# Side-chain swaps in a nanobody modelled against FliT

The target was the bacterial flagellar protein FliT.

Target sequence: MEPLEKKIRLFRKMKELASQQQSCLEEDRLDDYFKLARQRDQLRSQIAMDERAAGHPSAEKRKGVNPTAGKEAMEMVEIIRLIRQIDAGIRETLIRKKESLSLEIREMRKGRTAMKGYRNQPQKNAKFIDRNG

Starting nanobody, numbered sequentially along the chain: QVQLVESGGGLVQAGGSLRLSCAASGRDVSDEVMGWFRQAPGKEREFVAVVNDEFLFRDYAHSVKGRFTISRDNAKNTVYLQMNSLKPEDTAVYYCAVFVLDRGRELKDYWGQGTQVTVSS

Predicted complex (target, then binder):
């Protein structure tokens, strides 16, 4: 498989995972969201490994020279731009969810203060974690 | 809105080297896809090199691979094209481009004015 063809396949997979993450967030399926984030991390590691291998190519015989190489590179650009679009939407959704939870915690603290002597603690806002970093 | 200004072009003998610069202004483009393209007289504009650091993506046209290197300096909001072992067929106007995700999540492309590279035999 040509190195650029492999990159296209890996980035198409990353786009698919990003789309699934958006759906998971919209449906409040956080366990699935984090599972997908882990899969993206694995894919990112694969891409980084392949980039290091390309810096040390033992076989420089890149057969099947693609006379439309600019076409494939521009396809990669488009895939990257689409992933960035999806990820921007994910970040906006996460921000809104964090703000909503922050308001909930504030209202719970008002209730705790009014009930003097009650030891109930506010819930932590740990379920919404941005893994795109 | 992004403005791109290319520099570093000129006349050079075959086998020589040039470094092109593309300074971006108007917004920080560190996360954007940026690239170099070229157009020889009477030919269509063609891809030369592209980079995006967030996705660890770099690619080059086959005709320049091993001779050209794209890089960027995010502190200066600038992308570079180091051109080594230049050949007469590298003669062209070289354009810088940035492929931006705008505030409204719209995709927009910005292009520089171009800089002439002439390689004499």
């Amino acid at each position: 498989m040509e190195p650029l063809e492999k990159k296209i396949r890996l980035f198409r997979k990353m786009k698919e995972l990003a789309s699934q993450q958006q759906s998971c967030l919209e449906e409040d399926r956080l366990d699935d969201y984090f599972k997908l984030a882990r899969q993206r991390d694995q894919l990112r590691s694969q891409i980084a490994m392949d980039e290091r291998a390309a810096g040390h190519p033992s076989a420089e015989k890149r057969k099947g020279v693609n006379p439309t190489a600019g076409k494939e590179a521009m396809e990669m650009v488009e895939i990257i731009r689409l992933i960035r679009q999806i990820d921007a939407g994910i970040r906006e959704t996460l921000i809104r969810k964090k703000e909503s939870l922050s308001l909930e915690i504030r209202e719970m603290r008002k209730g705790r203060t009014a009930m003097k002597g009650y030891r109930n603690q506010p819930q932590k806002n740990a379920k919404f974690i941005d893994r795109n970093g | 809105q992004v403005q791109l200004v290319e520099s570093g072009g000129g006349l050079v003998q075959a086998g020589g080297s040039l470094r092109l610069s593309c300074a971006a202004s108007g917004r920080d483009v560190s996360d954007e896809v940026m690239g170099w393209f070229r157009q020889a007289p009477g030919k269509e504009r063609e891809f030369v090199a592209v980079v995006n650091d967030e996705f660890l993506f770099r690619d080059y046209a086959h005709s320049v691979k091993g001779r050209f290197t794209i890089s960027r300096d995010n502190a200066k909001n600038t992308v570079y094209l180091q051109m080594n072992s230049l050949k007469p067929e590298d003669t062209a106007v070289y354009y810088c481009a940035v492929f931006v995700l705008d505030r409204g999540r719209e995709l927009k492309d910005y292009w520089g004015q171009g800089t002439q590279v002439t390689v004499s035999s």

All structures were computed models, and the binding outcomes drawn from them were predictions rather than measurements.

## 1. F55W/L107Y

Predicted binding strength for the F55W/L107Y mutant seemed far lower than for the starting design, which remained the current lead. In the binder's CDR2, F55 had rested against target F11, M14, I80, I83 and R84, while L107 in CDR3 lay against target R81. The mutant could not be placed reliably on FliT. Larger side chains may have crowded either site, but their effects could not be separated.

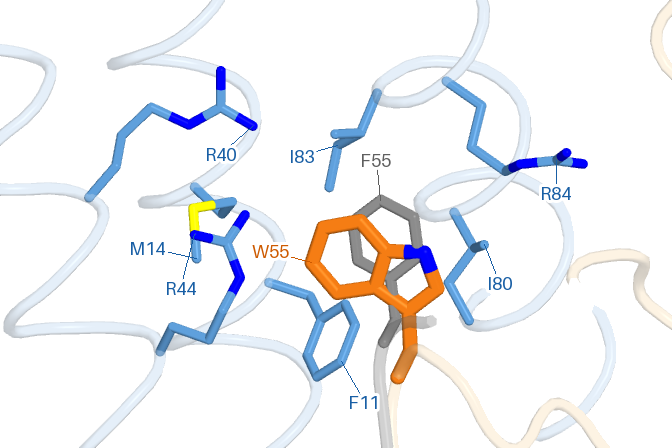
F55W is shown with the old side chain in gray, the new one in orange and target residues, including F11, M14, I80, I83 and R84, in blue. In every panel, a dashed line is a polar contact in that particular model; the discussion ignores those that don't recur across predictions.

## 2. N52L/F55Y

In terms of predicted binding, N52L/F55Y made the nanobody far inferior to the current lead, and the pair was dropped. Both original CDR2 residues had touched target I80, and the mutant gave no dependable binding geometry. Tyrosine may have brought an unwelcome hydroxyl into a largely hydrophobic patch, or leucine may have disturbed the loop by replacing a polar amide.

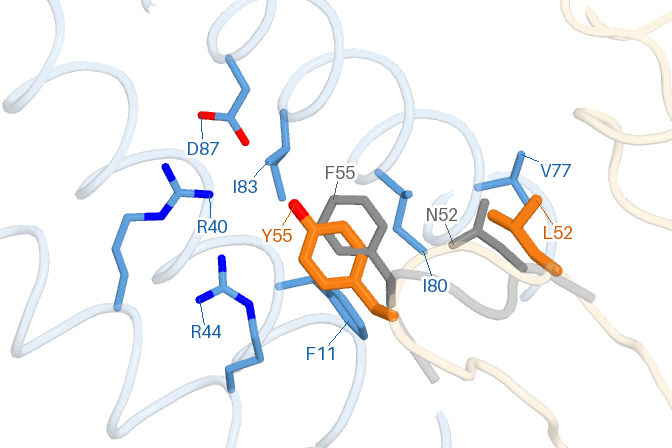
N52L and F55Y are shown with target residues including F11, V77, I80 and I83.

## 3. L56E/D109F

The L56E/D109F mutant was predicted to underperform the current lead by a wide margin and was discarded. L56 in CDR2 had contacted target A48, and D109 in CDR3 had formed a salt bridge with target R81. No credible complex emerged. One swap put a charge at a nonpolar contact and the other removed a paired charge, so either could have been responsible.

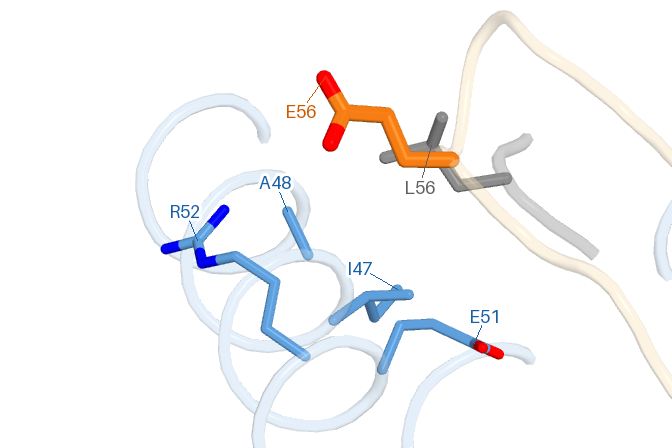
L56E is shown with target I47, A48, E51 and R52.

## 4. L107W

With L107W alone, computed affinity declined steeply from that of the current lead, which was retained. The CDR3 leucine had lain along target R81, whereas the mutant had no well-defined placement. A compact aliphatic group may have suited the arginine's hydrocarbon stem better than a broad, rigid indole.

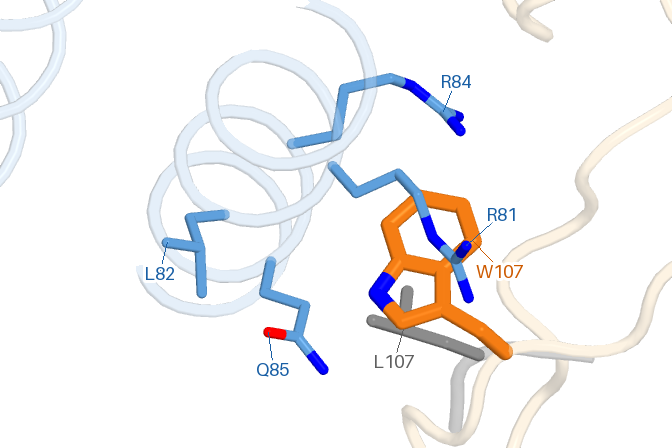
L107W is shown with target R81, L82, R84 and Q85.

## 5. E32H

Modelled binding strength for the E32H mutant appeared lower than for the current lead, so glutamate stayed. E32 in CDR1 had made a salt bridge with target R84. Histidine still touched that arginine but, being mostly neutral, could not replace the charge pairing, which probably explained the loss.

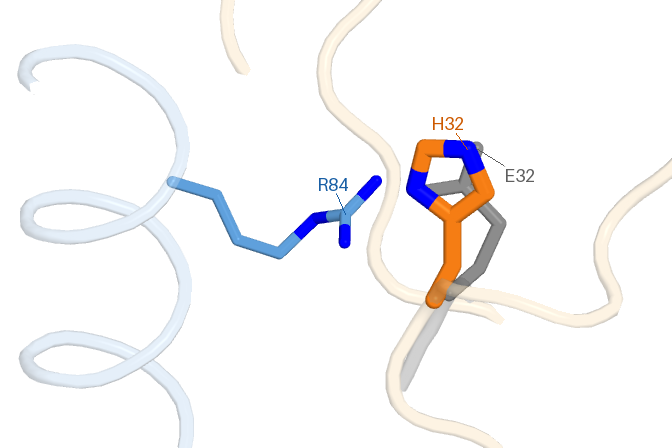
E32H is shown with target R84.

## 6. E54G/D102E

For binding to FliT, E54G/D102E was predicted to make the nanobody superior to the current lead, and both swaps were carried forward. In CDR2, the salt bridge from E54 to target R84 gave way to a backbone hydrogen bond from G54 to target R44. Position 102 in CDR3 had no persistent target contact with either side chain. Glycine's flexibility may have let CDR2 settle more comfortably, although neither swap was tested alone.

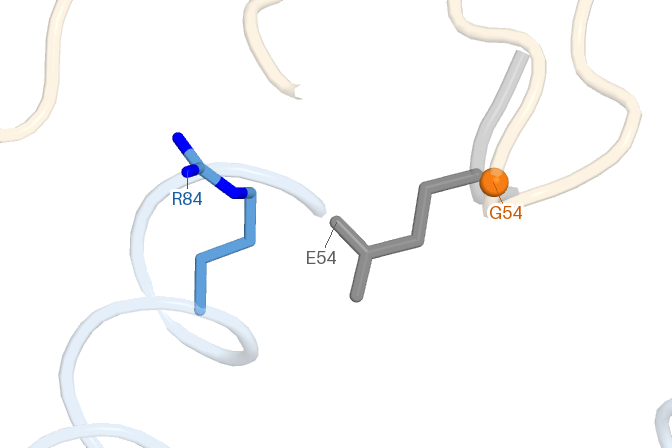
E54G is shown with target R84.

## 7. F99Y

The F99Y mutant roughly matched the current lead in predicted binding and was not adopted. Either ring at this CDR3 position lay against target V77 and R81, and binder framework residue F47 gained a contact with target M74. The shared aromatic ring apparently did the work, with no evident benefit from the hydroxyl.

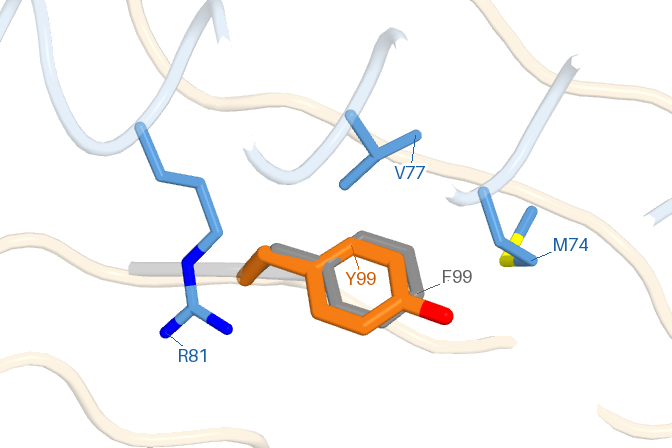
F99Y is shown with target M74, V77 and R81.

## 8. F55K

Expected affinity for F55K fell far below that of the current lead, and phenylalanine was kept. Its ring had nestled among target F11, I80, I83 and R84, while the lysine mutant could not be positioned with confidence. This single CDR2 swap showed that the position mattered in its own right, probably because a positive charge was poorly suited to hydrophobic neighbours and a nearby arginine.

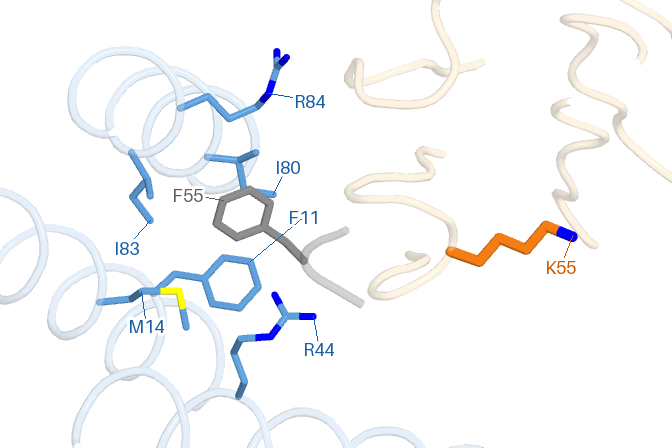
F55K is laid onto the earlier design's pose, with target residues including F11, I80, I83 and R84.

## 9. V33S

Predicted binding strength for the V33S mutant seemed higher than for the current lead, and it took over that role, retaining E54G/D102E. V33 in CDR1 had touched target V77 and I80, whereas serine reached only V77. Binder D31 also lost its backbone hydrogen bond to target R84, and binder R105 lost contact with target A88 and G89. These losses did not explain the improvement, though a smaller side chain may have eased the fit against the helix.

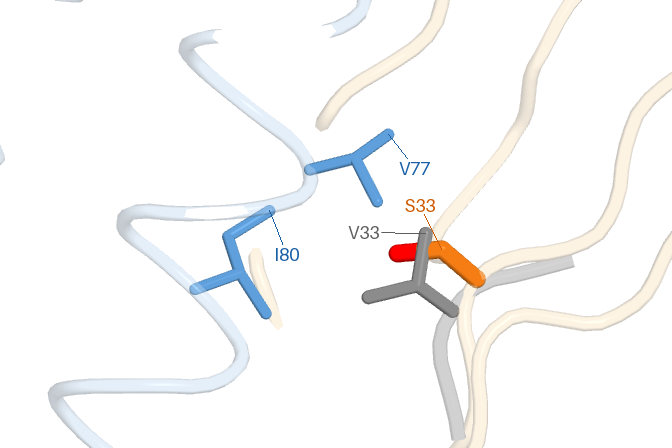
V33S is shown with target V77 and I80.

## 10. L101T/L107W

In terms of modelled binding, L101T/L107W left the nanobody inferior to the current lead, and neither CDR3 swap was kept. L101 had rested on target R84 and Q85; threonine touched R84 and hydrogen-bonded to it but no longer reached Q85. W107 spread across target E78, R81 and L82, where leucine had met only R81.

Elsewhere, binder D31 regained its backbone hydrogen bond to target R84. However, binder F37 and F99 lost their contacts with target M74 and R81, respectively, and binder R105 lost its backbone hydrogen bond to target Q85. The local gains may therefore have come at the expense of the wider fit.

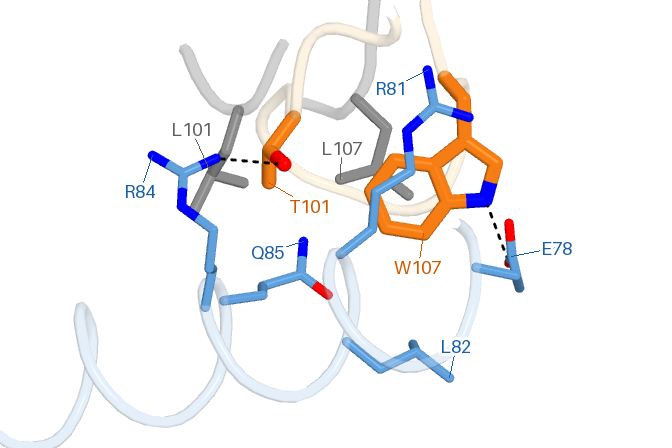
L101T and L107W are shown with target E78, R81, L82, R84 and Q85.

## 11. V100Y

The V100Y mutant was predicted to bind about as well as the current lead, which stayed in place. Both residues at this CDR3 position made a backbone hydrogen bond to target R81. Such a bond requires no particular side chain, which probably explained why the much larger tyrosine was tolerated.

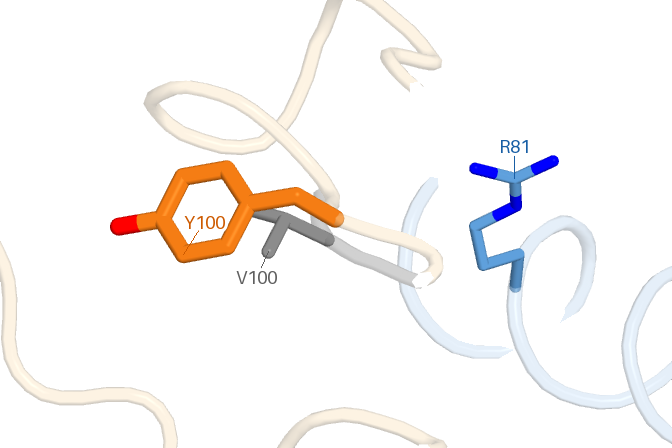
V100Y is shown with target R81.

## 12. S33R

Computed affinity for S33R showed a large decline from the current lead, so serine was retained. S33 in CDR1 had sat against target V77, and no trustworthy arrangement was found for the mutant. Since valine had been accommodated and serine preferred, arginine was probably too long, and its charge may also have been unfavorable beside this nonpolar surface.

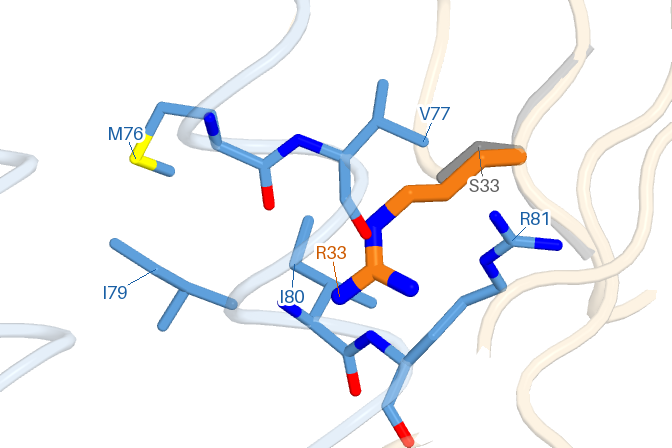
S33R is laid onto the earlier design's pose, with target M76, V77, I79, I80 and R81.

## 13. D109T

Binding strength for the D109T mutant was predicted to be lower than for the current lead, and the swap was dropped. D109 in CDR3 had paired with target R81, whereas threonine made no lasting contact with FliT. Because threonine is similar in size but uncharged, the result pointed to the salt bridge as useful, consistent with the earlier mutant containing D109F.

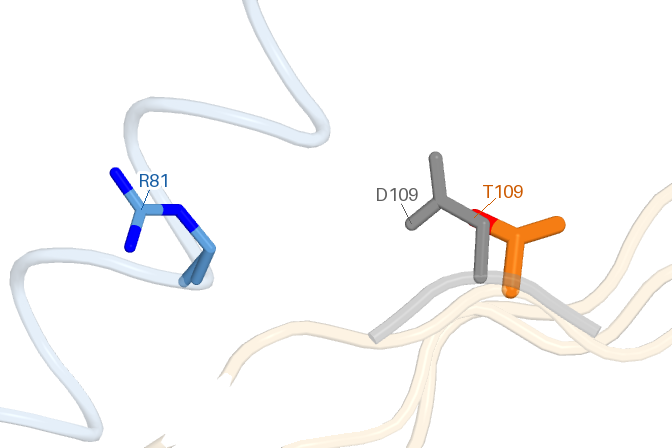
D109T is shown with target R81.

## 14. E32Y

As a binder of FliT, the E32Y mutant was expected to be far inferior to the current lead and was set aside. The swap removed the CDR1 carboxylate that had paired with target R84, and the resulting complex was too uncertain to interpret. As with histidine, the lost charge was a likely cause, and tyrosine's greater bulk may have added to the penalty.

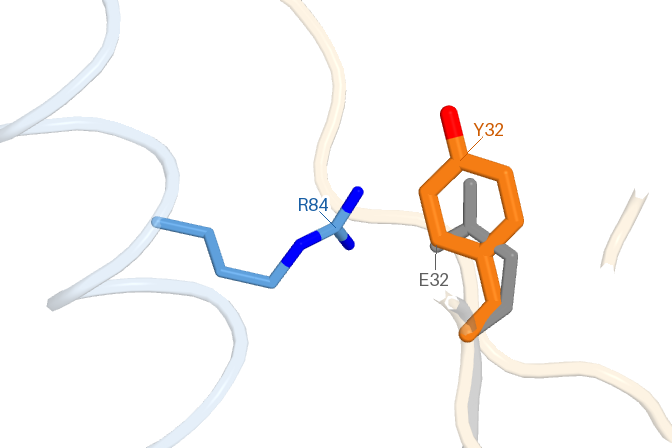
E32Y is laid onto the earlier design's pose, with target R84.

## 15. F57A

Predicted affinity for F57A showed no clear departure from the current lead, which was left unchanged. F57 in CDR2 had covered target L4, A73, M76 and I80, while alanine touched F11 and M76. Binder V50, D59 and R105 gained contacts with target V77, L4 and Q85, respectively. These adjustments may have offset the missing ring, suggesting that a residue with extensive contacts was not necessarily essential.

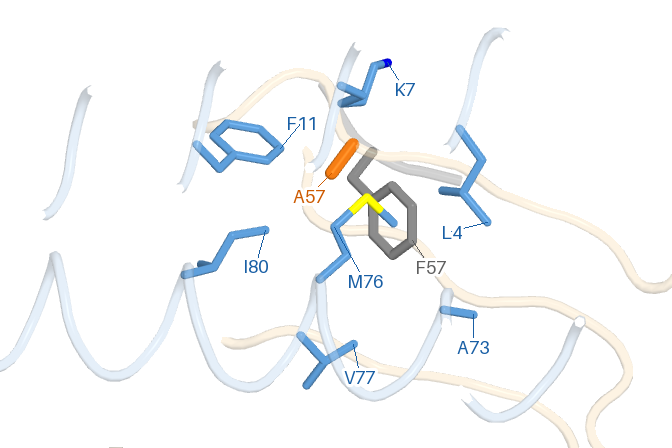
F57A is shown with target residues including L4, F11, A73, M76 and I80.

## Final design and target preferences

The best design was mutant 9, carrying V33S/E54G/D102E. It was predicted to bind far better than the starting nanobody, and its interface was modelled with moderate confidence.

Final sequence: QVQLVESGGGLVQAGGSLRLSCAASGRDVSDESMGWFRQAPGKEREFVAVVNDGFLFRDYAHSVKGRFTISRDNAKNTVYLQMNSLKPEDTAVYYCAVFVLERGRELKDYWGQGTQVTVSS

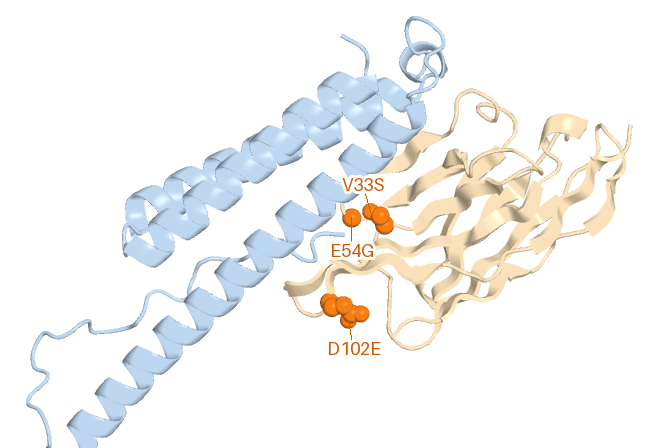
The final complex is shown with FliT in pale blue, the nanobody in pale orange and the V33S/E54G/D102E swaps as orange spheres.

The predictions favored a binder that covered FliT's hydrophobic helical surface and paired acidic side chains with its arginines. Binder F55 supplied a nonpolar ring against target F11, I80 and I83, while binder E32 and D109 formed salt bridges with target R84 and R81, respectively. Facing target V77, a small serine was preferred at binder position 33, and either phenylalanine or tyrosine served at 99. The binder's leucines at 101 and 107 were best left in place. G54 and E102 were favored as a pair, while V100Y and F57A were tolerated without benefit.

The changes that the predictions disfavored were removing the binder's negative charge at 32 or 109, placing a long basic residue at 33 or 55, and introducing a bulky aromatic at 107. Larger or more polar rings at 55 also warranted caution, although they were tried only alongside other swaps.